The target is the mannitol-specific phosphotransferase enzyme IIA component from Bacillota: MGLFHKTRDRPVLEDLHIYFVCDAGMGSSAMAASQLQKKLKAHGIICRVKNCAIDEVPEDAQILVSHSNFTQRIQKQFPDVRCYSVQGFMNDEEYEQIVEDIMIFRKKKEEKKNNILEKSNIMLNCHADSSDEAIIAMGKLLKASGYIEEGYIQGMLNRDHSLTTYIGNDIAIPHGEYEVKDCVKKTGIAVMIYPEGIKWADGNVRIVIGIAAKNDDHMAILANIAEKLGEMEMVEKVVTGDVDTIYDILAGDVE

The starting binder is a nanobody, numbered sequentially along its chain: QVQLQESGGGLVQAGGSLRLSCAASGGTFSDYAMGWFRQAPGKEREFVAASRRSGGNTYYADSVRGRFTISRDNAKNTVYLEMNSLKPEDTAVYYCAATRDWLFLVIIPSQYAFWGQGTQVTVSS

The site has two main parts. The nanobody's framework and CDR2 lie along a loop near the target's N-terminus, from D9 to L13. CDR3 reaches across target R159, the loop from H175 to E179 and a helix carrying H218, M219 and L222. All structures and effects here come from computation, not experiment. Each step makes substitutions in the binder and compares the result with the parent sequence, the best design so far.

The first step, T58R+L103V, is a predicted setback. In CDR2, T58 has no lasting contact, and arginine only grazes target D60. In CDR3, L103 packs against target H175, A213 and H218, with a backbone hydrogen bond to H218. Valine keeps most of this but trades A213 for I211. The shorter side chain may fit less well, though either substitution could be responsible.

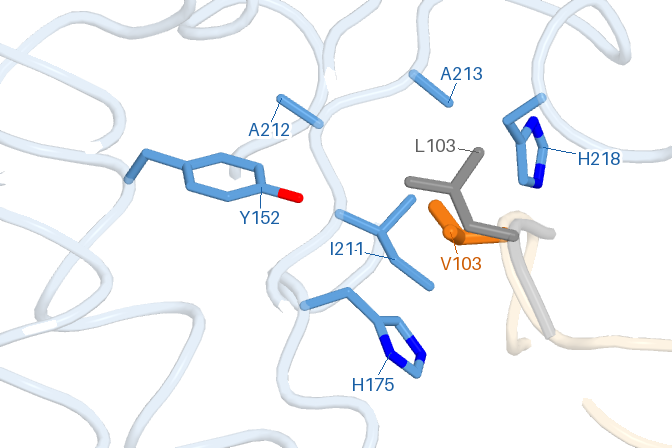
L103V beside target H175, I211, A213 and H218, with the old side chain gray, the new one orange and target residues blue. These views use one predicted model apiece and draw its polar contacts as dashes; some don't hold up in repeat predictions, and the text doesn't count them.

Set against the parent sequence, I107V is indistinguishable in predicted binding. Both side chains rest on target P11, so isoleucine's extra carbon seems dispensable. Framework residue E44 also picks up target H5, without apparent benefit.

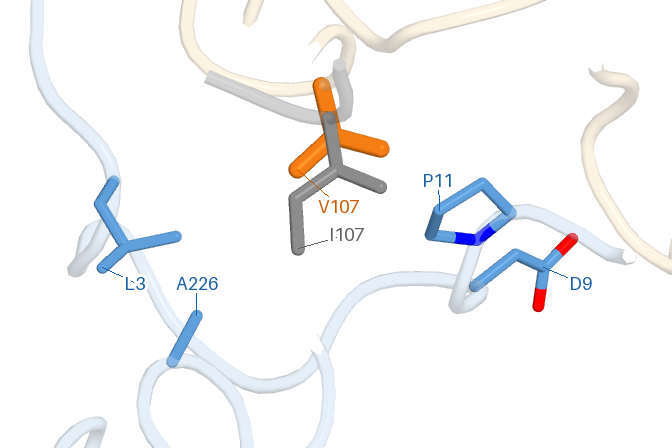
I107V with target L3, D9, P11 and A226.

According to the prediction, G55S+D101S binds far worse than the parent sequence. Position 55 makes no stable contact either way. D101, however, packs on target R159 and H175, forming a salt bridge with the first and a hydrogen bond with the second. Serine hydrogen-bonds to both but loses the salt bridge and the H175 packing, and binder S63 drops a backbone hydrogen bond to target D9. The missing charge is a likely cause, although G55S may contribute.

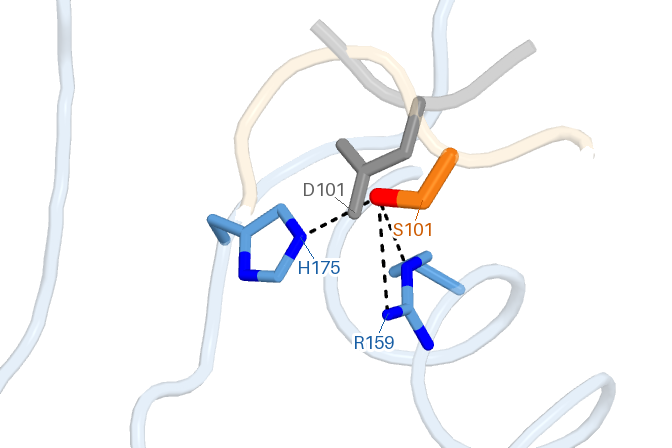
D101S with target R159 and H175.

Following R53P+I108V, the modelled complex is much less stable. In the parent, R53 of CDR2 lies against target Y178, and I108 of CDR3 against F4 and I167. Proline constrains the backbone and valine shortens a hydrophobic side chain, but the variant has no reliable placement on the target, so the cause stays open.

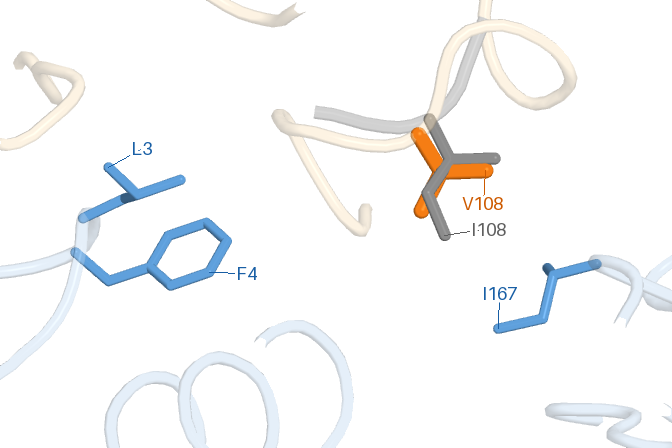
I108V with target L3, F4 and I167.

Our model estimates that I107Y leaves binding essentially unchanged. Tyrosine sits on target P11 just as isoleucine and valine do, suggesting that this contact tolerates a range of sizes. Elsewhere, binder L105 gains target M219, while S63 and Q111 lose hydrogen bonds to target D9 and T164, respectively.

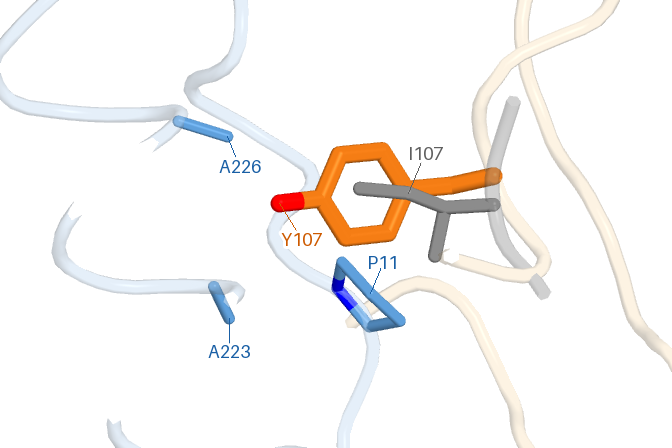
I107Y with target P11, A223 and A226.

For Y112G, the prediction is a large setback. Y112 only brushes target L163, yet with glycine there the binder finds no convincing pose. So light a contact does not explain the loss. The ring may instead support the shape of CDR3, which flexible glycine could not.

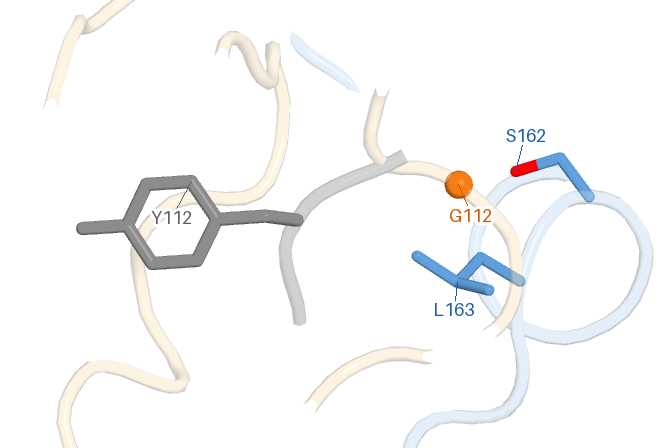
Y112G overlaid on the parent's pose, with target S162 and L163.

When I108W is compared with the parent sequence, predicted binding is about the same. Tryptophan keeps target F4 and I167 and extends to I173, L222 and A226. Elsewhere, binder T58 gains a backbone hydrogen bond with target E14, L105 meets M219 and P109 meets H5, while S63 loses its backbone bond to D9. A broader footprint does not necessarily make a better design.

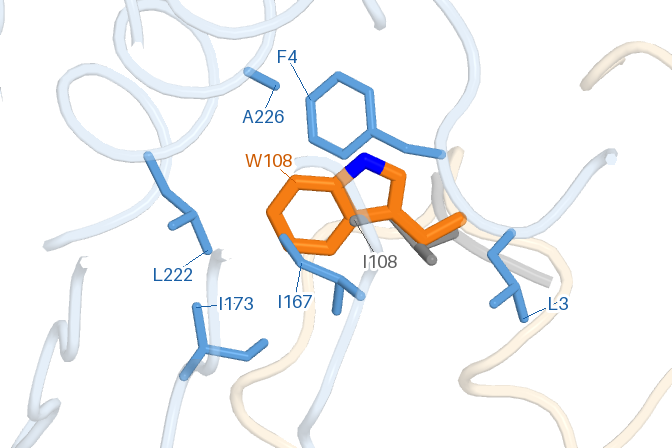
I108W with target F4, I167, I173, L222 and A226.

G55K+L103F is predicted to bind much more weakly than the parent sequence, and it has no dependable pose. Phenylalanine may be too bulky for leucine's place among target H175, A213 and H218. Alternatively, CDR2 may need glycine's flexibility at position 55, even without a contact there.

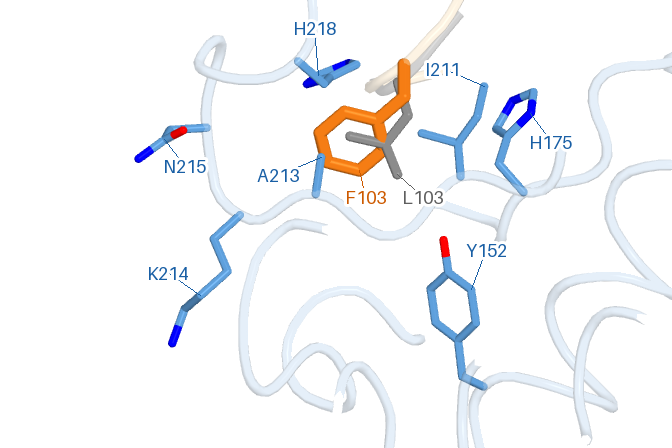
L103F with target Y152, H175, A213 and H218.

With D101N, the computed complex is far less stable, and no trustworthy pose emerges. Asparagine has nearly the shape of aspartate but no charge, so it cannot form the salt bridge with target R159. This substitution comes alone and agrees with the serine variant, which points to the negative charge as the important feature.

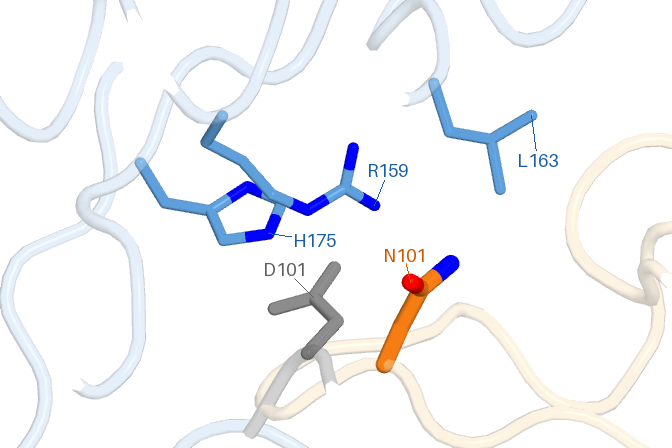
D101N with target R159, L163 and H175.

The model estimates that T58I boosts binding. Where threonine had no steady partner, isoleucine packs against target E14, and the two backbones hydrogen-bond. Binder L105 gains target M219, and S63 loses its backbone bond to D9. Those two shifts and the E14 backbone bond also appeared with the neutral I108W, so the new packing, presumably on glutamate's nonpolar stem, is the likelier source of the gain. T58I joins the parent sequence.

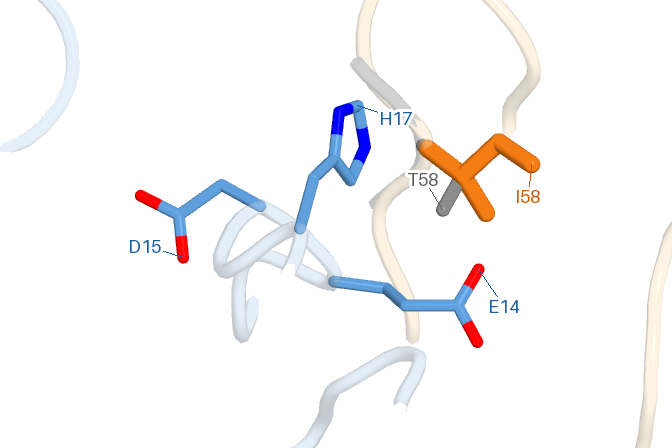
T58I with target E14, D15 and H17.

R53P on this new parent is a predicted setback. Proline gives up arginine's packing on target Y178, and binder W102 and V106 lose their hydrogen bond to G176 and packing on P11, respectively. New contacts from binder N57, D62 and R100 do not compensate, even though R100 reaches Y178. Proline may be too short or too rigid here, and probably contributed to the result for R53P+I108V.

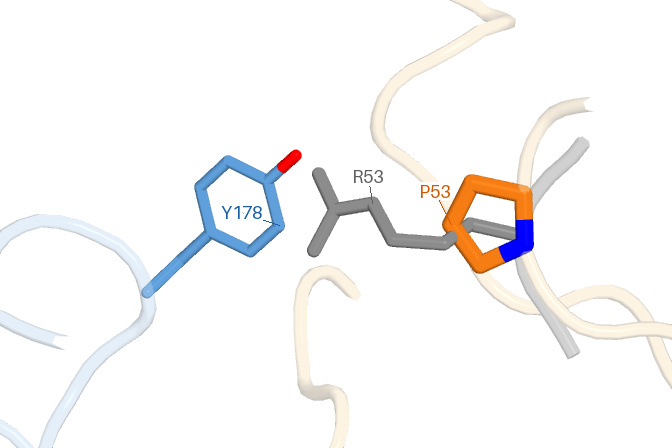
R53P with target Y178.

Measured against the parent sequence in the prediction, I108Y is far inferior. In this parent, I108 packs on target I167. Tyrosine leaves it for F4, H5 and A226. Size alone is an unlikely explanation, since tryptophan was tolerated in the earlier parent. Tryptophan kept I167, however, and tyrosine's hydroxyl may suit this hydrophobic patch poorly.

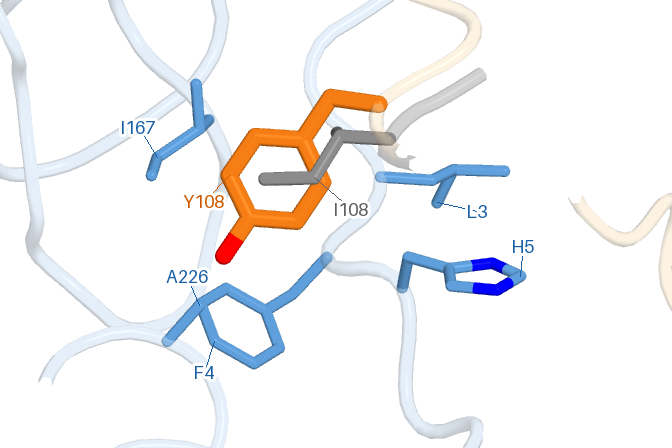
I108Y with target F4, H5, I167 and A226.

By the prediction, I58T+L105N binds far worse than the parent sequence, with no credible pose. The reversion removes the side chain that packs on target E14, while polar asparagine replaces a leucine lying on M219, L222 and A223. Threonine was compatible with a defined pose in the starting design, so L105N is the stronger suspect.

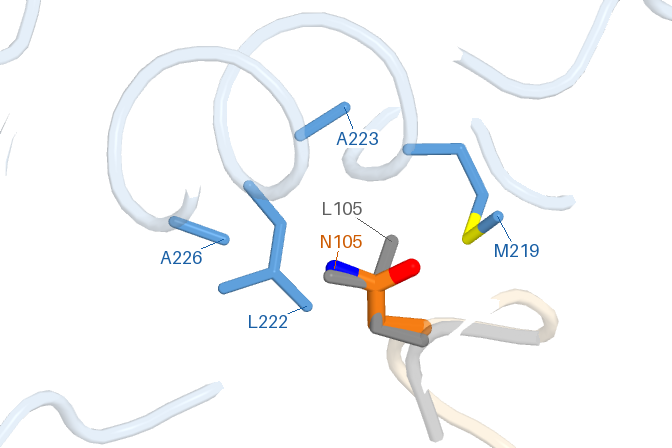
L105N overlaid on the parent's pose, with target M219, L222, A223 and A226.

After R52K+I108L, the modelled complex is more stable. Lysine preserves arginine's salt bridge from CDR2 to target D216. Leucine holds I167 and adds F4, which isoleucine does not reach in this parent. Its different branching may fit the patch better, but neither substitution is tested alone, so the gain belongs to the pair. Both enter the parent sequence.

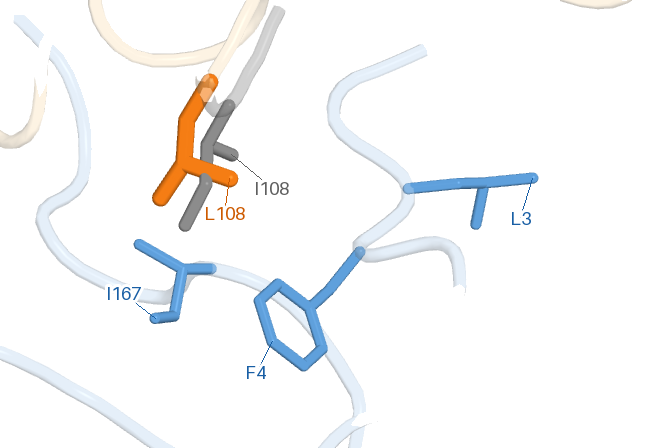
I108L with target L3, F4 and I167.

Our model estimates that K52N+R53L sharply diminishes binding. Leucine still packs on target Y178, but neutral asparagine loses the salt bridge to D216 and finds no replacement. Binder Y60, L103 and V106 also lose their packing on target E14, H218 and P11, respectively. The lost charge is the most plausible cause, though R53L cannot be excluded.

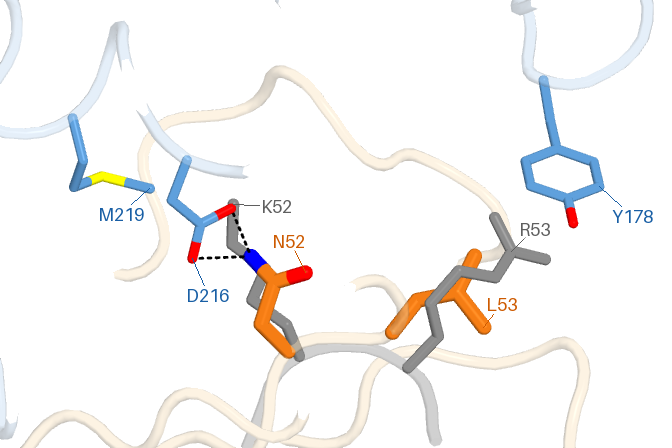
K52N+R53L with target Y178, D216 and M219.

The best design carries R52K+T58I+I108L and is predicted to bind far better than the start, with a confidently modelled interface: QVQLQESGGGLVQAGGSLRLSCAASGGTFSDYAMGWFRQAPGKEREFVAASKRSGGNIYYADSVRGRFTISRDNAKNTVYLEMNSLKPEDTAVYYCAATRDWLFLVILPSQYAFWGQGTQVTVSS

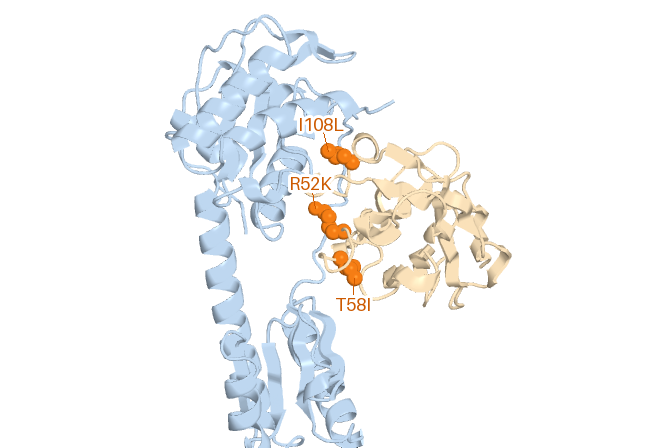
The final complex, with the target pale blue, the binder pale orange and the side chains that differ from the start as orange spheres.

For this target, the predictions favor complementary charges alongside well-fitted hydrophobic side chains. The binder does best with aspartate at 101 facing target R159, and a positive residue at 52 facing D216. Isoleucine suits position 58 against target E14. Leucine is preferred at 103 beside H175 and H218, at 105 on the M219 helix and at 108 on F4 and I167, although these preferences rest largely on paired substitutions. Position 53 appears to need a side chain that reaches target Y178, while 107 accepts valine, isoleucine or tyrosine on P11. Binder Y59 and W102, never varied, also make broad contacts in the final model.

The predictions argue against neutralizing either of those salt bridges, against proline at 53 and tyrosine at 108, and probably against a polar residue at 105. They also favor keeping Y112, a reminder that a residue can matter while hardly meeting the target.